The starting design was a 78-residue minibinder that laid its first two helices, and the loop between them, against a mostly helical surface of the nucleoid-associated protein YbaB from Mycobacterium. Nothing here was measured: all structures and binding outcomes are computational predictions.

Target sequence: MQPLEHPQATAVMDEFKKFSDVLEGALKRQGSGSFTAKDETETVEVVINGDMCVTAVNIEDGLLRLGAETVQDRINEALMKATAEASASIEASQVDTFEKLSEIVDSLQKITGEE

Starting design: SSSSLKARIRATLAKLASLPAPGPLRERFGELGRELARPLVSFARSAAAEDEDGEEIEEEDIEEILEAAEEFLEAAEQ

Predicted starting complex, target first:
């Protein structure tokens, strides 16, 4: 390769490849993860995945004797906690992806003189 | 080579559009797609305007970059 012949082309294509690789990685991680939480009494456990789908509800043996309203309240509490944890983790991952992609776009803008 | 570049740009833009994001972050990703296309267009126009130094990038490849980037900008404005 002649190093002075259109040096921007190699740099542009390299940065575009980085952009594509970051996107591919983020898409492969889509929906991954498992988030588990319990209510305050630790008698109900809820597990959700990265798509916010409930994958397990574990209820302490004998808890149903306390009545449906009590079990429902503890499931809702555990679900709220798991959802908050999952949301924070997913958002942090998406922000990280955006920052990486944004840095690549900034690099491309500098290489091409476009700002 | 030249059709390959156009296809790669289209695939990357499709991946960006399919990346799920809640609310405001989705809007920022959309803006990022437009911000990606502008330097590609600027590069293609600059390469097309240069003299024989652009021969390492064949004229066909330059035209393909410009077509792909302009097509994306047109689609993103809808």
């Amino acid at each position: 390769m002649q190093p002075l012949e259109h040096p921007q082309a190699t740099a542009v294509m390299d940065e575009f490849k980085k952009f594509s690789d970051v996107l591919e990685g983020a898409l492969k991680r889509q929906g991954s993860g498992s988030f588990t939480a319990k209510d305050e009494t630790e008698t109900v456990e809820v597990v959700i995945n990265g798509d916010m789908c409930v994958t397990a509800v574990n209820i302490e043996d004998g808890l149903l004797r306390l009545g449906a309203e009590t079990v429902q309240d503890r499931i809702n509490e555990a679900l709220m906690k798991a959802t908050a944890e999952a949301s924070a983790s997913i958002e942090a991952s998406q922000v990280d992806t955006f920052e990486k992609l944004s840095e690549i776009v900034d690099s491309l803008q500098k290489i091409t003189g476009e700002e | 080579s030249s059709s390959s570049l156009k296809a790669r740009i289209r695939a990357t833009l499709a991946k960006l559009a399919s990346l799920p994001a809640p609310g405001p972050l989705r809007e920022r990703f959309g803006e990022l797609g437009r911000e990606l296309a502008r330097p590609l267009v600027s590069f293609a126009r600059s390469a097309a305007a240069e003299d024989e130094d652009g021969e390492e990038i064949e004229e066909e490849d330059i035209e393909e970059i410009l077509e792909a980037a302009e097509e994306f900008l047109e689609a993103a404005e809808q």

Along the binder's first helix, L5, I9, T12 and L16 followed a nonpolar stripe formed by target M13, F16, F19 and L23, while K15 made a salt bridge with target E24. In the loop, binder L19 lay against target L23 and L27, and the backbone of P20 hydrogen-bonded to target Q94.

On the second helix, binder F29 and L32 met the patch around target F98 and L101. Farther along, binder L36 and L40 leaned on target F16, and F43 covered target A9 and V12. This design was the first running best. All substitutions below are in the binder.

## Variant 1: R28E, E35P, E56D

R28E, E35P and E56D yielded a binder predicted to grip the target far less firmly than the running best. R28 had rested on target F98, E35 had grazed target V105 and Q109, and loop residue E56 had no regular partner. The variant could not be placed reliably. Proline lacks a backbone amide hydrogen and may have disrupted the second helix, although its effect was not isolated.

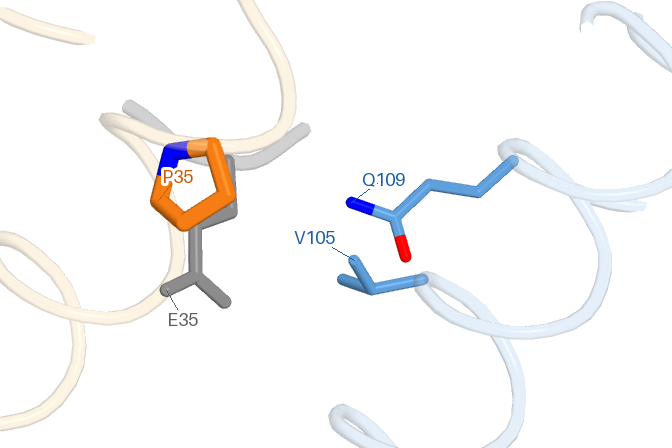
E35P beside target V105 and Q109, with the old side chain in gray, the new one in orange and target residues in blue. Only one of the repeated predictions is pictured each time, with dashes for its possible hydrogen bonds; a bond that most other predictions lack is treated as absent in the text.

## Variant 2: T12N, G54Q

The model said T12N with G54Q greatly weakened the interface. Binder T12 had sat against target F16 and F19, whereas G54, in a loop, only brushed target H6. No dependable arrangement emerged. Trading threonine's methyl-bearing branch for a polar amide plausibly suited those aromatic rings poorly, though the loop may also have needed glycine's flexibility.

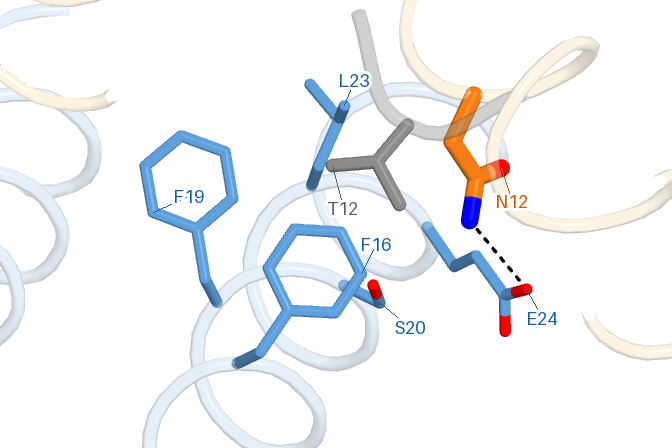
T12N with target F16, F19, S20, L23 and E24.

## Variant 3: P20E, L36V, R38K

For P20E, L36V and R38K, the computed call was worse. Binder E20 kept the backbone hydrogen bond to target Q94 and added one to target Q30. V36 still met target F16, F19 and V105, and K38, like the arginine, only skimmed target E114. These contacts do not explain the decline. Lost loop rigidity or valine's weaker preference for helices might.

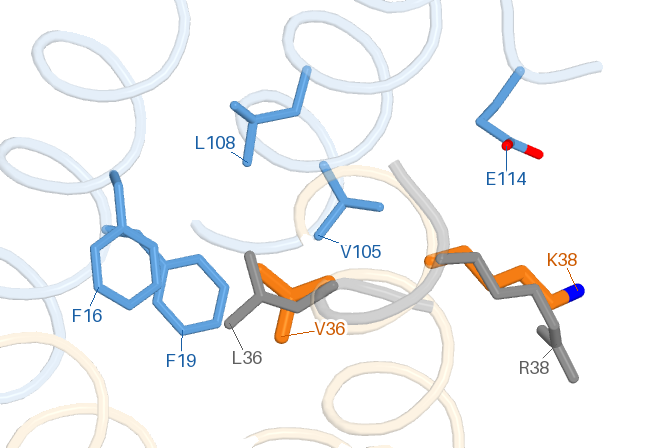
L36V and R38K with target F16, F19, V105, L108 and E114.

## Variant 4: I9V, L32H, L40V

According to the prediction, the I9V, L32H, L40V variant bound far worse than the running best. Binder I9 and L40 had both touched target F16, while L32 had nestled among target F98, L101, S102 and V105. The model found no convincing complex. Histidine's flat, polar ring may have fitted that leucine site badly, but the substitutions cannot be separated.

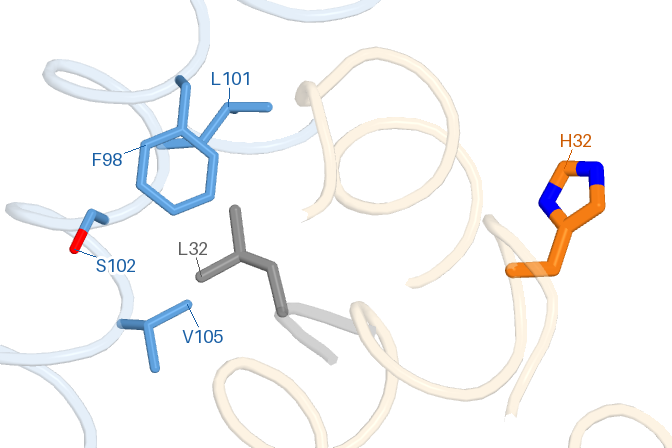
L32H with target F98, L101, S102 and V105.

## Variant 5: I9V, A11R, L19F

I9V, A11R and L19F gave a binder expected to hold the target far more firmly than the running best. V9 kept its contact with target F16, and position 11 remained without a steady partner. In the loop, binder F19 retained the leucine's contacts with target L23 and L27 and also reached target A26, Q94 and T97. Neighboring P20 gained contact with target L27.

The larger ring thus spanned two helical stretches of the target, and probably buried more nonpolar surface. That makes it the likeliest source of the gain, though it was not tested alone. All three substitutions were carried forward in the new running best.

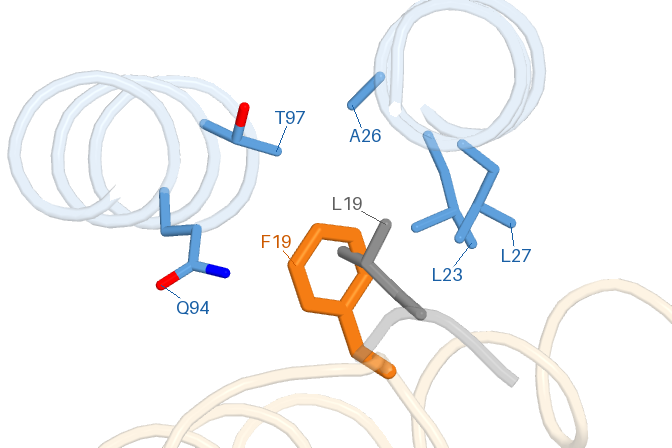
L19F with target L23, A26, L27, Q94 and T97.

## Variant 6: L32D, L40M

In the model, L32D with L40M severely weakened the interface. The leucines had covered the target's F98 patch and F16, respectively, and their replacements left no trustworthy placement. Burying aspartate against nonpolar side chains strips water from its charge with little compensation, a likely cost here. Methionine's share is unknown.

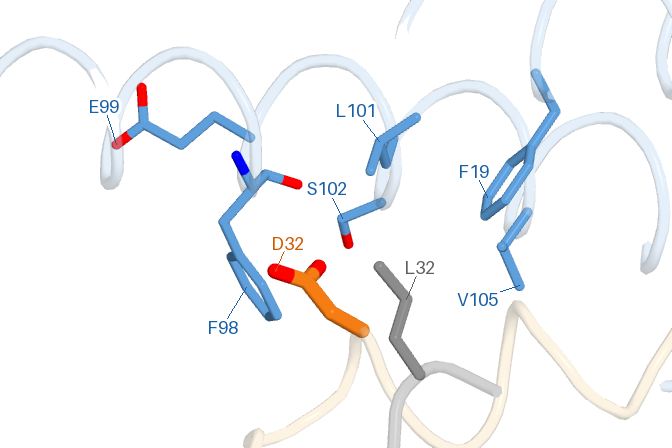
L32D with target F19, F98, L101, S102 and V105.

## Variant 7: L16F, F29L, L32S

The predicted verdict on L16F, F29L and L32S was far worse. Binder L16 had touched target F19 and L23, while F29 and L32 had shared target F98 and L101. The new contacts could not be resolved. Shrinking both second-helix residues may have uncovered that patch, and a ring at position 16 may have crowded its neighbors.

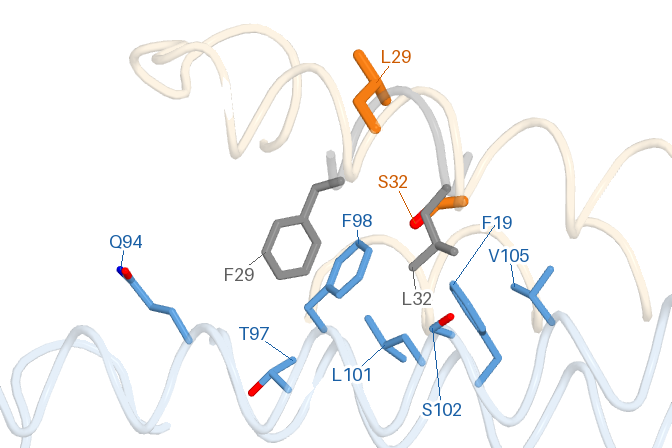
F29L and L32S with target T97, F98, L101, S102 and V105.

## Variant 8: L32Q, E50A

The L32Q, E50A variant was predicted to bind far worse than the running best, and it settled into no clear position. Binder E50, in a loop, no longer had a steady target contact in the running best, so suspicion falls on L32Q. Glutamine is uncharged, but its amide probably made a poor replacement for leucine against target F98, L101 and V105.

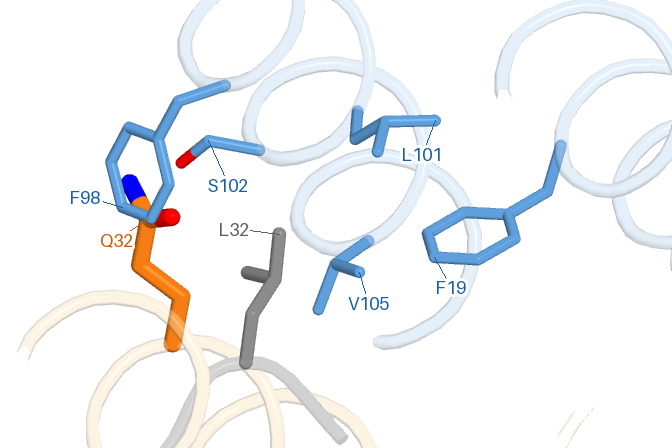
L32Q with target F19, F98, L101, S102 and V105.

## Variant 9: E35Q, L36Y, F43Y

E35Q, L36Y and F43Y produced a binder with a far weaker predicted grip than the running best. Along the second helix, E35 had hydrogen-bonded to target Q109, L36 had fitted among target F16, F19 and V105, and F43 had covered target Q8, A9 and V12. Tyrosine may have been too bulky at position 36, but no reliable complex was available to show it.

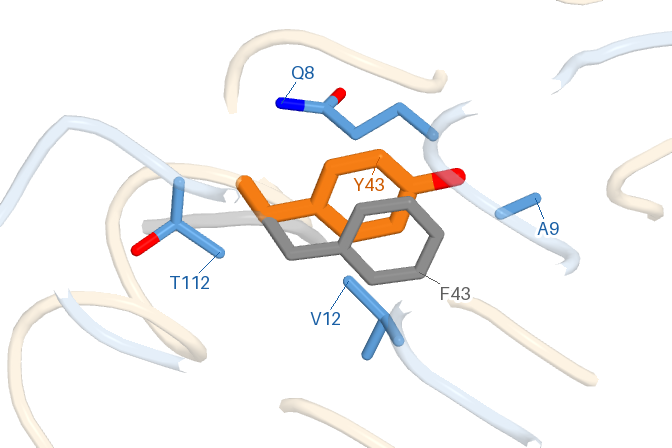
F43Y with target Q8, A9, V12 and T112.

## Variant 10: L32F, R38H, E56S

The model indicated that L32F, R38H and E56S sharply weakened the interface, leaving the binder's placement uncertain. R38 had only brushed target E114, and E56 had no consistent partner, which points toward L32F. Phenylalanine is nonpolar, so the site between target F98 and V105 seemed to require leucine's size and shape as well as its greasiness.

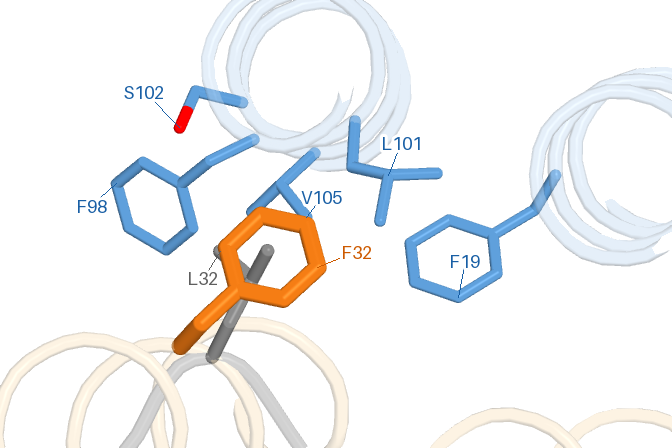
L32F with target F19, F98, L101, S102 and V105.

## Variant 11: K15A, F43Y, I57V

For K15A, F43Y and I57V, the computed call was about the same. Binder A15 gave up the salt bridge to target E24, V57 lost hold of target A9, and Y43 stayed on target A9 and V12. Meanwhile binder R11 paired with target E24, and binder R8 engaged target S20 and D21, perhaps compensating. The tolerance of F43Y here suggests that variant 9 suffered from its other substitutions. The running best was unchanged.

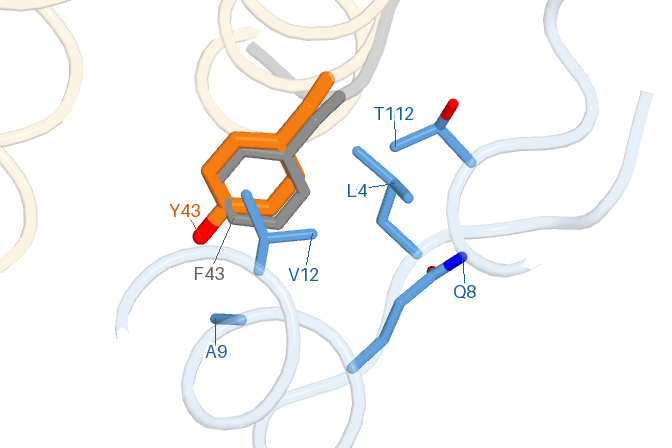
F43Y with target L4, Q8, A9, V12 and T112.

## Variant 12: L25V, E58L

By the prediction, the L25V, E58L variant bound much like the running best. Binder L25, early in the second helix, had rested on target Q94, which the shorter valine scarcely reached. Loop position 58 had no lasting contact before or after, so the added hydrophobic side chain apparently had nothing to cover. Neither substitution was kept.

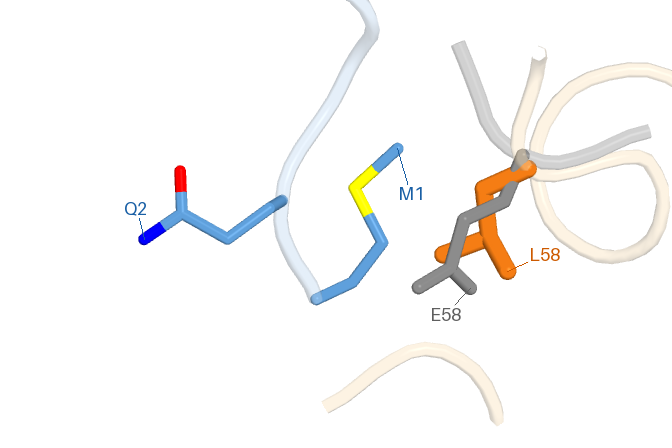
E58L with target M1 and Q2.

## Variant 13: F19W, L32K, F43L

F19W, L32K and F43L yielded a binder computed to grip far less firmly than the running best, with no credible docking. Binder F19 had bridged target L23 and T97, L32 had covered target L101, and F43 had lain on target V12. A charged lysine at position 32 is a plausible culprit, so this variant says little about tryptophan at 19 or leucine at 43.

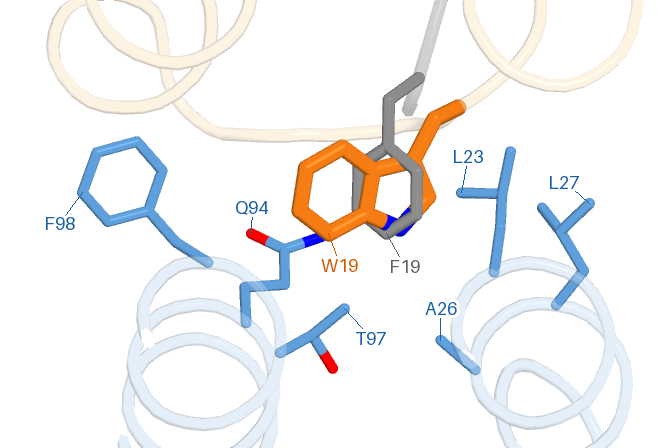
F19W with target L23, A26, L27, Q94, T97 and F98.

## Variant 14: L5K, F43W, E58D

The model said L5K, F43W and E58D greatly weakened the interface. Binder K5 still touched target M13, and D58 grazed target E5. W43 kept the phenylalanine's partners, reached target T112 and hydrogen-bonded to target Q8. However, binder P39 lost target L108 and T112, and P20 lost target Q30. The larger ring may have displaced nearby packing, or a charge beside methionine may have been costly. A new hydrogen bond did not guarantee a better design.

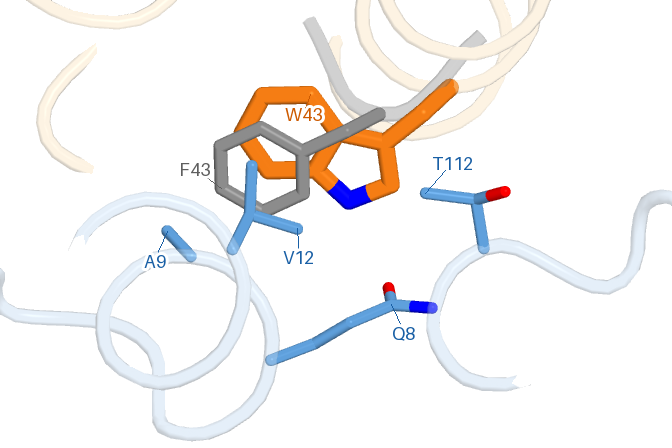
F43W with target Q8, A9, V12 and T112.

## Variant 15: R10K, F29L

The predicted call on R10K with F29L was worse. Binder position 10 made no steady target contact in either form. F29 had spread across target T97, F98 and L101, whereas leucine held only F98. Binder L25 picked up target F98, but P20 lost target L27. The ring's broader coverage probably mattered, although R10K could have acted indirectly.

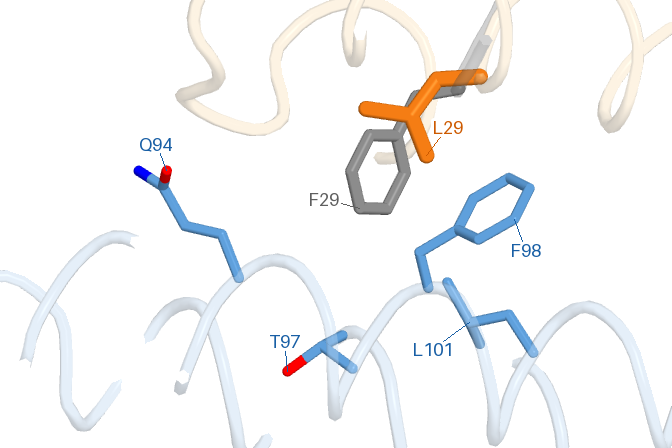
F29L with target Q94, T97, F98 and L101.

## Variant 16: L16R, A21L, E56L

According to the prediction, the L16R, A21L, E56L variant bound far worse than the running best and had no well-defined position. Binder L16 had met target F19 and L23. In the loops, A21 had skimmed target Q94 and E56 had lacked a regular partner. Forcing a long, charged arginine against the nonpolar stripe is the most plausible explanation.

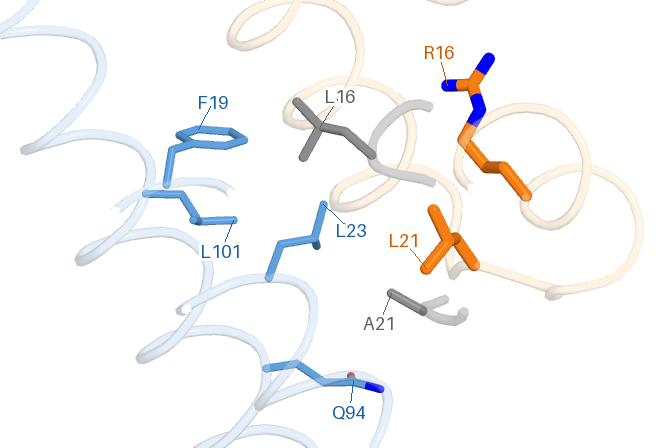
L16R and A21L with target F19, L23, Q94 and L101.

## Variant 17: P22Y, L40F

P22Y with L40F gave a binder expected to hold the target far less firmly than the running best. Loop residue P22 had hardly reached target Q94, while L40 had pressed against target F16. The resulting complex was too uncertain to read. Position 40 may need leucine's particular shape, or removing proline may have loosened the loop carrying binder F19.

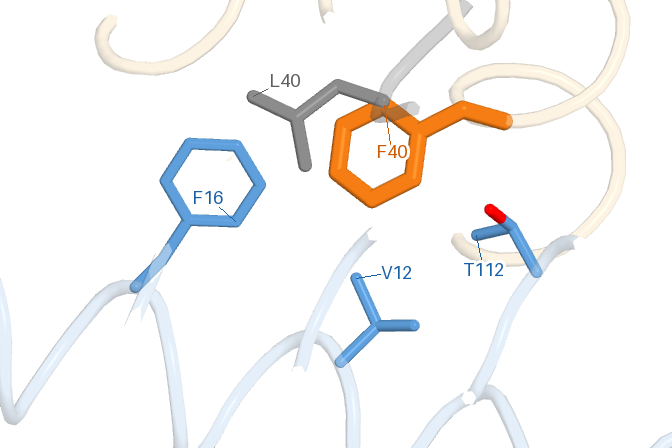
L40F with target V12, F16 and T112.

## Variant 18: K15E, P39A

In the model, K15E with P39A strengthened the interface. Binder E15 lay against target L23 and L27, but exchanged the salt bridge to target E24 for a close approach of like charges. A39 only grazed target L108, Q109, T112 and E114, where proline had sat snugly. Binder L25 gained target F98, while L36 lost target V105.

The contacts alone do not explain the improvement. One inference is that alanine, a good helix former, relieved strain that proline had imposed on the second helix. Neither substitution was isolated, and both were carried into the new running best.

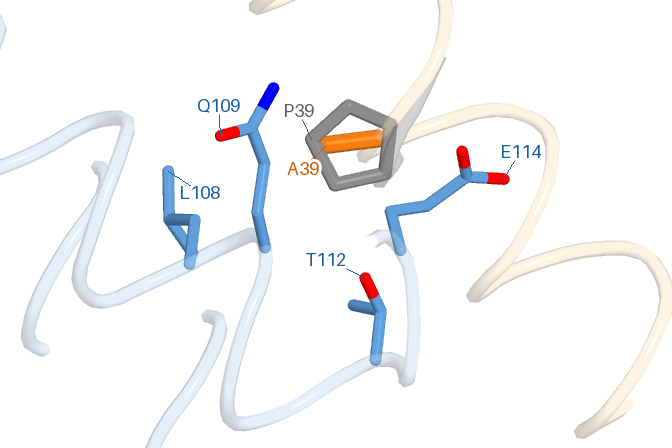
P39A with target L108, Q109, T112 and E114.

## Variant 19: A14E, L16A, G30I

For A14E, L16A and G30I, the computed call was no real difference. Binder positions 14 and 30 remained without steady target partners. A16 kept target F19 but lost target L23, while binder T12 gained target S20 and L25 gained target V95. Position 16 apparently tolerated a smaller nonpolar residue in this setting. These substitutions were not kept.

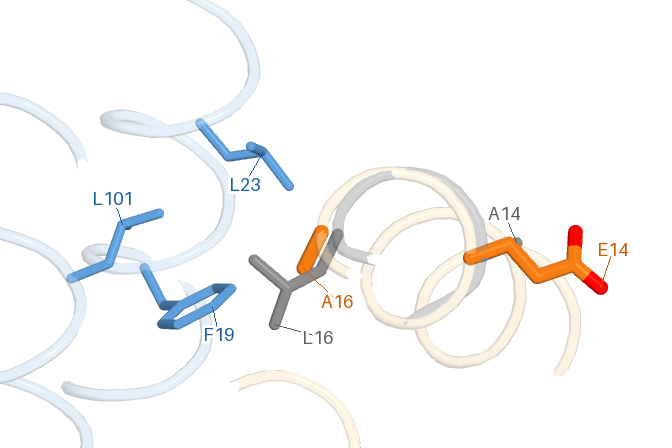
L16A and A14E with target F19, L23 and L101.

## The resulting design

The overall best was variant 18, carrying I9V, A11R, K15E, L19F and P39A. It was predicted to bind far better than the starting design, with a confidently modelled interface.

Final sequence: SSSSLKARVRRTLAELASFPAPGPLRERFGELGRELARALVSFARSAAAEDEDGEEIEEEDIEEILEAAEEFLEAAEQ

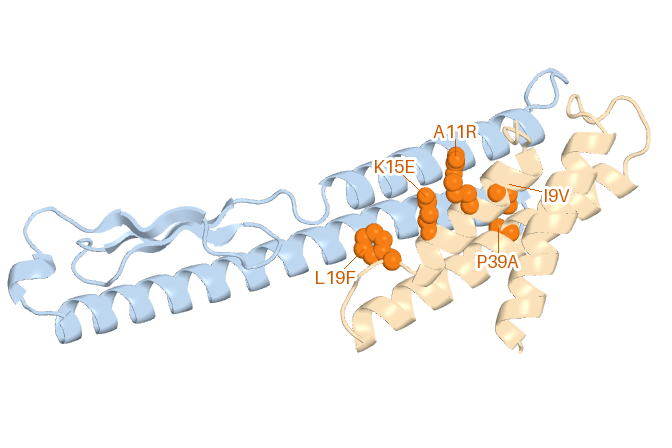
The whole final complex, with the target in pale blue, the binder in pale orange and side chains that differ from the start as orange spheres.

## What this target wants from a binder

The predictions favor a closely fitted nonpolar face. At binder position 19 they favor phenylalanine, reaching from target L23 and L27 across to Q94 and T97. On the patch around target F98, they favor phenylalanine at 29 and leucine at 32. Every variant replacing L32 fared far worse, whether the newcomer was charged, polar or aromatic, though each carried other substitutions too.

Against target F16 and F19, the predictions favor valine or isoleucine at binder position 9, threonine at 12, and leucines at 36 and 40. Phenylalanine or tyrosine at 43 suited target A9 and V12. The salt bridge from binder position 15 appeared dispensable, and positions 16 and 25 accepted smaller nonpolar side chains.

The computed results argue against charges on the nonpolar face, bulky rings where helical leucines already fit, and probably proline within the second helix. They favor a regular helix with well-matched side chains over simply adding contacts.